User: The target is a Nudix hydrolase domain-containing protein from Pseudomonadota.

Target sequence: MHNQAICEAHPASQGEREVVAAILTHLGRVGLFRRSARVTGDVGYWHCITGFLPVAADPLKHAILEIWEETNIAESRLELSKRTILDLKSEDGKLWRVHAFHFQSQVDAVHLNWENDACCWVQVEQIGALATVSWFEKVLEALLVI

Starting minibinder: QFSFFGAGSDEGDMIYIAKKTVHRKLRRNGVSTERADRLVSRLSPALQRLQRAGRARELIELVEEAIETLSAAELIEFLERAIARLEAQ

Predicted starting complex, target first:
Amino acid sequence: MHNQAICEAHPASQGEREVVAAILTHLGRVGLFRRSARVTGDVGYWHCITGFLPVAADPLKHAILEIWEETNIAESRLELSKRTILDLKSEDGKLWRVHAFHFQSQVDAVHLNWENDACCWVQVEQIGALATVSWFEKVLEALLVI
Amino acid sequence: QFSFFGAGSDEGDMIYIAKKTVHRKLRRNGVSTERADRLVSRLSPALQRLQRAGRARELIELVEEAIETLSAAELIEFLERAIARLEAQ
Repeated sequence: MHNQAICEAHPASQGEREVVAAILTHLGRVGLFRRSARVTGDVGYWHCITGFLPVAADPLKHAILEIWEETNIAESRLELSKRTILDLKSEDGKLWRVHAFHFQSQVDAVHLNWENDACCWVQVEQIGALATVSWFEKVLEALLVI
Repeated sequence: QFSFFGAGSDEGDMIYIAKKTVHRKLRRNGVSTERADRLVSRLSPALQRLQRAGRARELIELVEEAIETLSAAELIEFLERAIARLEAQ
């Protein structure tokens, strides 16, 4: 019974809503990533590195995996500056537990995968000129990037 | 006010997660980013068509089982067959 040997349940398939959100900075500039047409929502809006958190996964290790997959930036180039947890409620009443991380990156060169089609590194004051996902400012504030 | 991934529905979130999980399995097994991106891009229209018909969960559940039970090569073959079958409808 292959389905009974499942090693890891996906949060969305189980109704759970745990995610990681990683904000990268390089030389004091914030890395913003534009959601590509291949994602299912908020297409063209700017955000950070994100992903679902698999059941029983370590949030820090998972955030580092997401960064590598989406930017090609290796763990050895990252320094954790701050982490926190936010509980955000969507309009439909779902609770999202966001494991938020701020990493300083030694590099700003990225190689994007399918999830994002653009990257820019901006001063914090410039973020307001970009169309960001609705929760983005809350994550920035919680991580003391702003 | 928001959905974290912007999908606006549980099914949309499941679709995003399935695509991400397929991509991850392929990359961890030596498939290039470009090849994995191409497969996920082909899967997207098939899932969207099923979503409009209210049937995306059926394919998502099969994909989730395939991720856990198949090798990366077997998963590619499985997905290509499933996509081709859906494209023929």

How does this design sit?

Reply: Its N-terminal loop lays F2, F4 and F5 on a hydrophobic patch around target W96. Helix 1 points K20 and R24 at target glutamates, and helices 1 and 2 flank target W114. All structures and outcomes here are computed, with nothing measured at the bench.

User: What happens with F2->Y and D37->L?

Reply: F2 rests on target L88, W96 and W135, while D37 hydrogen-bonds to the backbone of target W114. The pair is predicted to destabilize the complex severely. No reliable pose emerges, so neither change can be singled out, and the start remains the template.

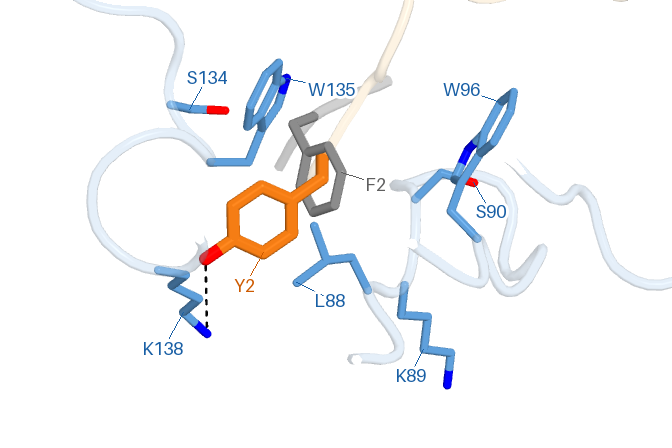
F2->Y near target L88, W96 and W135, with the old side chain gray, the new orange and target residues blue. Dashes in these pictures mark polar contacts in a single prediction; the text follows the consensus of the predictions, so the two can differ.

User: And F5->G?

Reply: F5 touches target V19, G51 and W96, and its backbone bonds to target R35. This variant is predicted to bind more tightly and becomes the template. The G5 backbone bonds to target T50, and S3 to target R35 and D42. Glycine's flexibility may let the loop settle better.

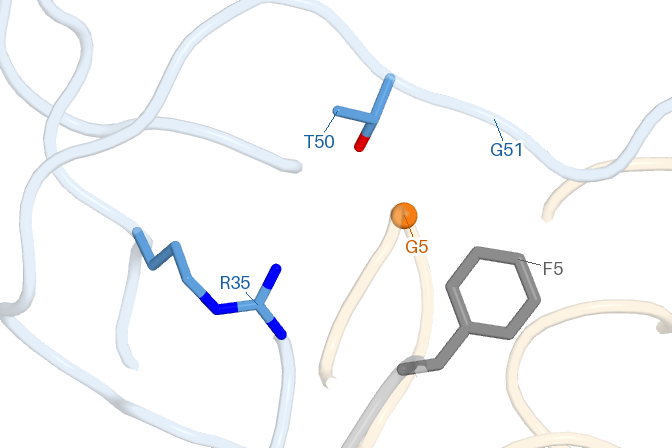
F5->G overlaid near target R35, T50 and G51.

User: What about D13->Y, I17->Y, K20->H and E64->D?

Reply: D13 pairs with target R17, I17 touches target F52, K20 bridges target E66, E69, E70 and E115, and E64 meets target I6. Together the changes are predicted to destabilize the complex greatly, leaving no dependable pose. Losing lysine's charge is a plausible contributor.

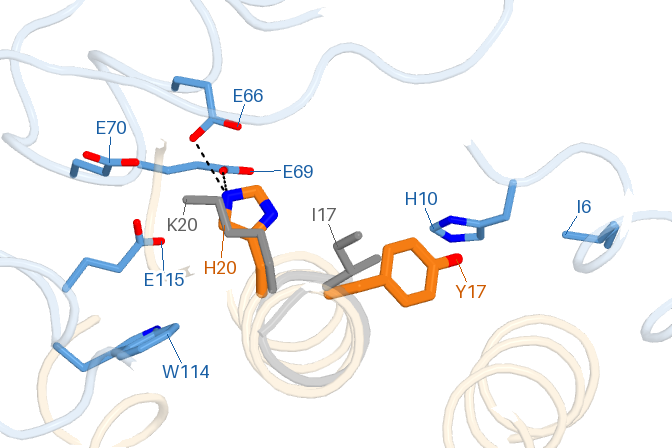
K20->H and I17->Y with target H10, E66, E70 and E115.

User: How do S3->Y and K19->V fare?

Reply: S3 bonds to target R35 and D42; K19 bonds to target R38's backbone and touches target W114. The pair is predicted to stabilize the complex, and both carry forward. In a shifted pose, Y3 hydrogen-bonds to target E91 and W135, V19 keeps target W114, and G12 and I15 gain target T40. Either change could drive the improvement.

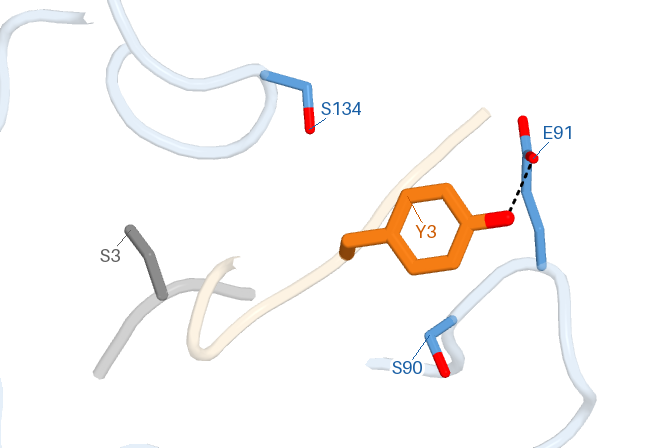
S3->Y overlaid near target S90, E91 and S134.

User: What does F2->A do?

Reply: F2 now lies against target L88, S90 and W135. With alanine, the design is predicted to bind more weakly than the template. A2 meets target G41 instead, and is probably too small to cover the hydrophobic patch.

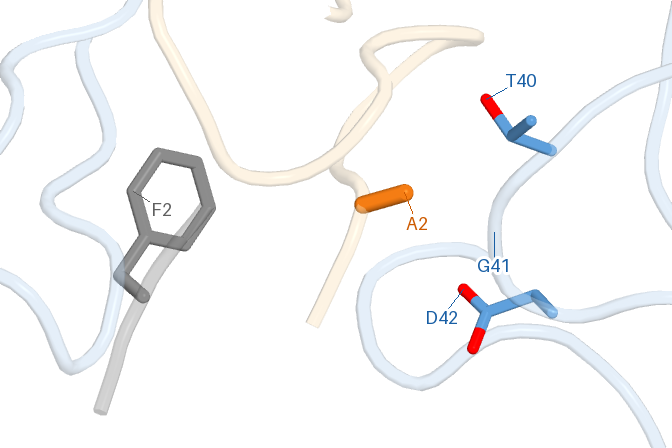
F2->A overlaid near target T40, G41 and D42.

User: And T33->Q with D37->N, in helix 2?

Reply: T33 has no lasting contact, while D37 leans on target N113 and W114. These changes are predicted to destabilize the complex. Both new amides bond to target backbone, but D10 loses target K94 and G12 loses target T40, which may outweigh the gains.

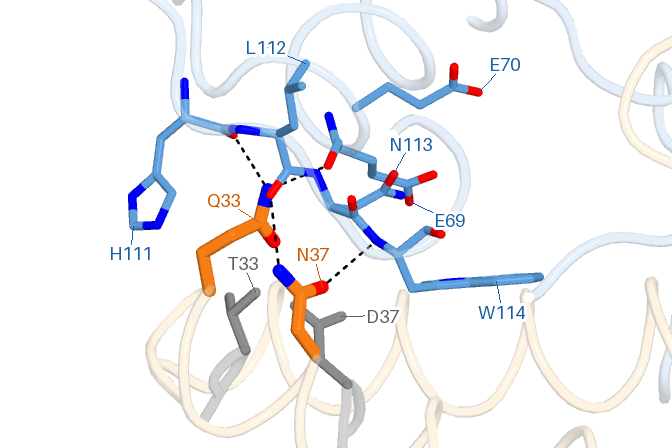
T33->Q and D37->N with target E69, H111, L112, N113 and W114.

User: What about F2->H and V19->Y?

Reply: F2 covers target L88 and W135, and V19 touches target W114. The variant is predicted to bind far more weakly. The pose moves, and both new rings only graze the target. Polar histidine may suit the patch poorly, though its effect is not isolated.

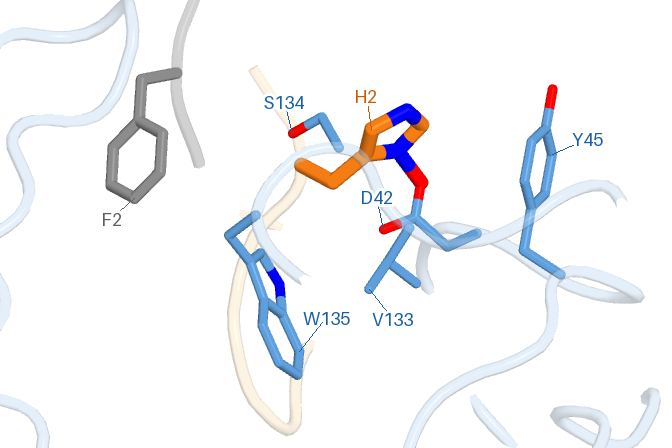
F2->H overlaid near target D42 and W135.

User: What if K20->Y comes alone?

Reply: K20 forms salt bridges with target E66, E70 and E115. Tyrosine is predicted to destabilize the complex severely, and no trustworthy pose remains. As with the histidine variant, this suggests the acidic cluster needs a positive partner.

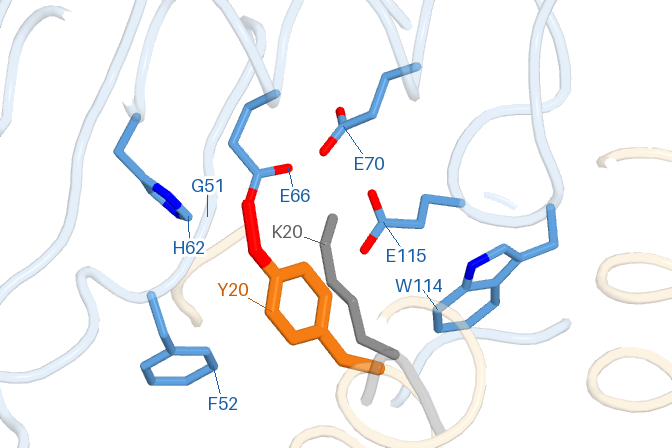
K20->Y among target E66, E70, W114 and E115.

User: And D10->E?

Reply: D10, in helix 1, bridges target R17 and K94 and touches target A12. Despite keeping the charge, this variant is predicted to bind more weakly. E10 merely brushes target A12, so the extra carbon probably misplaces the carboxylate.

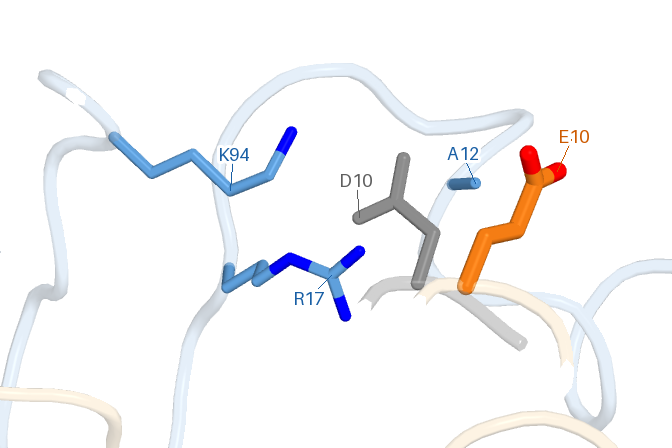
D10->E beside target A12, R17 and K94.

User: How does E68->W in helix 3 do?

Reply: Binder E68 touches target I6. The change is predicted to destabilize the complex. The tryptophan reaches target H2, A5 and I6, so the contacts, which grow, do not explain the result.

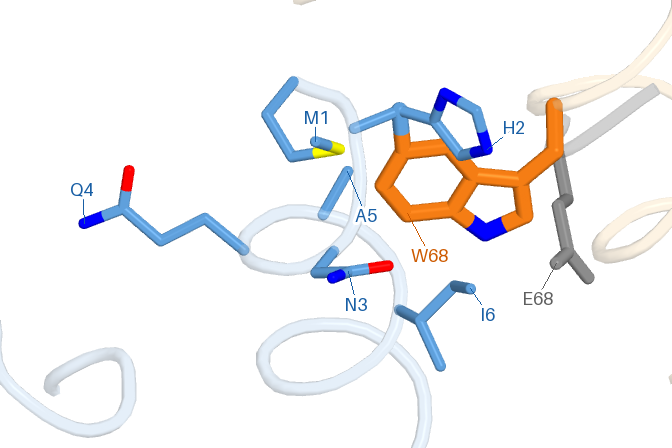
Binder E68->W near target H2, A5 and I6.

User: What about R27->Q?

Reply: R27, in helix 1, lies against target W68. The glutamine variant is predicted to bind more weakly. Q27 hardly reaches target W68 or E69, perhaps giving up a favorable pairing of cation and aromatic ring.

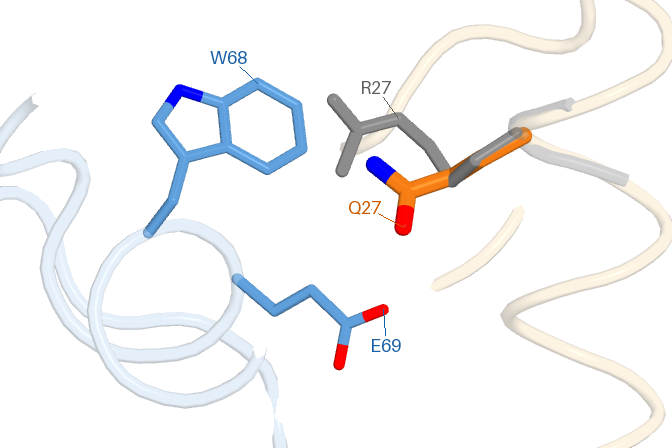
R27->Q beside target W68 and E69.

User: And Q1->S, D13->R, H23->F and T33->Q?

Reply: Q1 contacts target E91, D13 target R17 and F52, and H23 target W114; T33 has no steady partner. This set is predicted to stabilize the complex and gives the new template. The pose shifts: S1 bonds through its backbone to target T50, E70 and E115, and F2 moves onto target V19, G51, F52 and W96. R13 pairs with target D92, though near the like charge of target K94. F23 covers target N113 and W114, and Q33 bonds to target N72 and L112. The reseated loop may help, but no single change can take the credit.

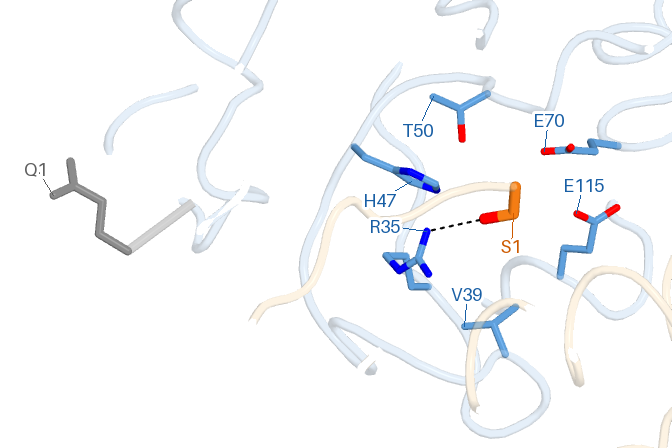
Q1->S overlaid near target T50, E70 and E115.

User: What does G8->E do?

Reply: G8, in the loop, makes no consistent contact. The variant is predicted to bind about as tightly, and the template keeps glycine. The glutamate only skims target T40, G41 and D92, apparently adding little.

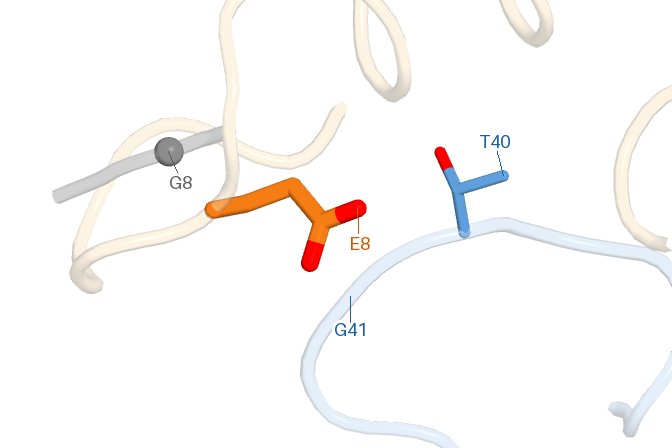
G8->E overlaid near target T40 and G41.

User: And F4->E?

Reply: F4 nestles among target L88, W96, V98 and W135. The change is predicted to leave stability about the same, so F4 stays. E4 rests on target S90 and W135; the contacts do not explain why losing the ring costs so little.

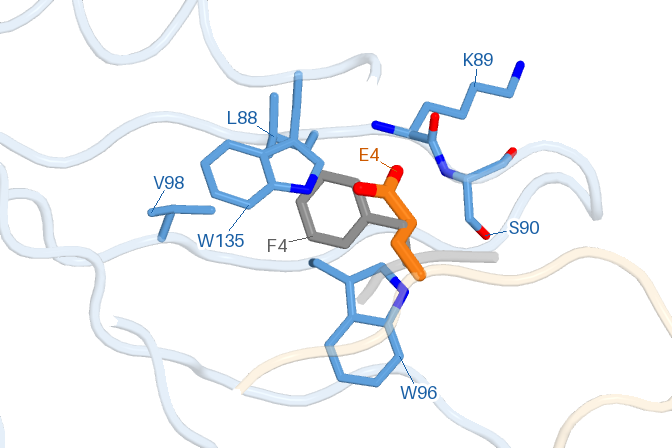
F4->E among target L88, S90, W96, V98 and W135.

User: What about S1->N, F2->D, D37->F and Q48->H?

Reply: S1 bonds to target T50, F2 sits against target F52 and W96, D37 bonds to target W114, and Q48 touches target T40. The variant is predicted to bind much more weakly, with no reliable pose. Placing a charge in F2's hydrophobic site is one possible cause.

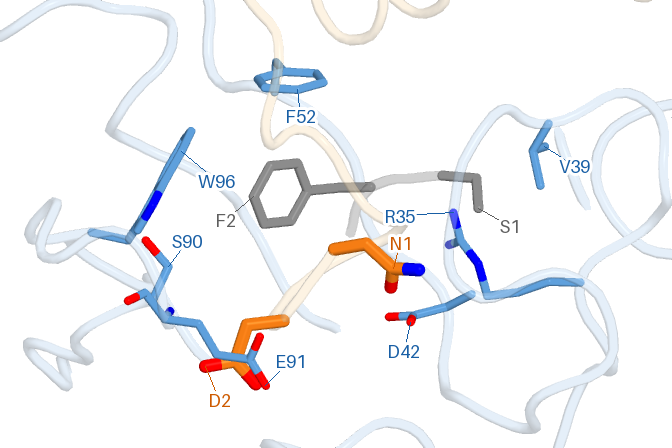
F2->D and S1->N laid onto the template's pose, near target R35, F52 and W96.

User: How does S44->R fare?

Reply: S44, in helix 2, touches target R38 and bonds to its backbone. Arginine is predicted to destabilize the complex greatly. R44 still touches target R38 but lacks the hydrogen bond, and its bulk and like charge probably fit badly there.

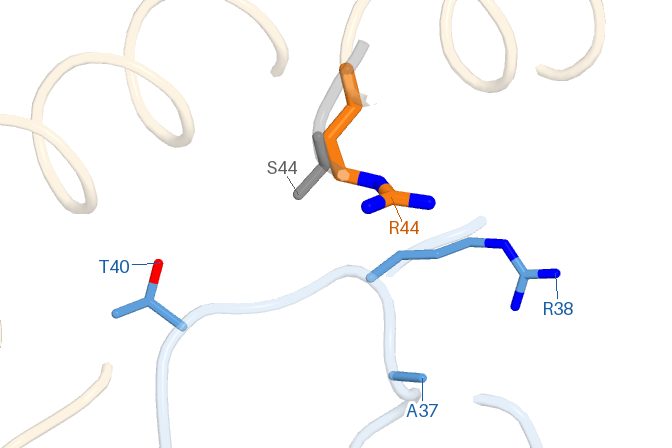
S44->R beside target A37, R38 and T40.

User: Which design is best overall?

Reply: The template carrying Q1->S, S3->Y, F5->G, D13->R, K19->V, H23->F and T33->Q, which is predicted to bind far more tightly than the start.

Its sequence: SFYFGGAGSDEGRMIYIAVKTVFRKLRRNGVSQERADRLVSRLSPALQRLQRAGRARELIELVEEAIETLSAAELIEFLERAIARLEAQ

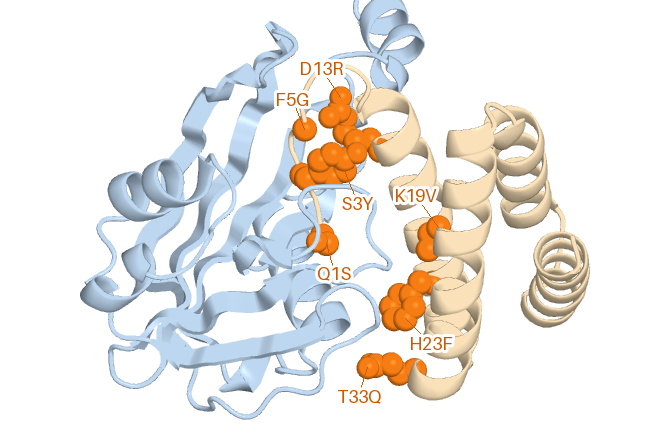
The final complex, with the target pale blue, the binder pale orange and changed side chains as orange spheres.

User: What does this target want from a binder?

Reply: The predictions most clearly favor a positive K20 facing target E66, E70 and E115, and a small, hydrogen-bonding S44 beside target R38. In the loop, they favor hydrophobic F2 near target W96 and flexible G5. Short, acidic D10 suits target K94, and R27 does better than glutamine in the pose where it meets target W68.

The best design also surrounds target W114 with aromatic Y16 and F23, aliphatic V19 and V40, and a backbone-bonding D37, though none is tested alone. Small S1, aromatic Y3, positive R13 and polar Q33 likewise have support only in groups. Positions 4 and 8 tolerate glutamate.

The predictions argue against an uncharged ring at position 20, a bulky cation at 44, a small side chain at 2, a longer acid at 10 and tryptophan at binder position 68. Extra contacts alone do not ensure tighter predicted binding.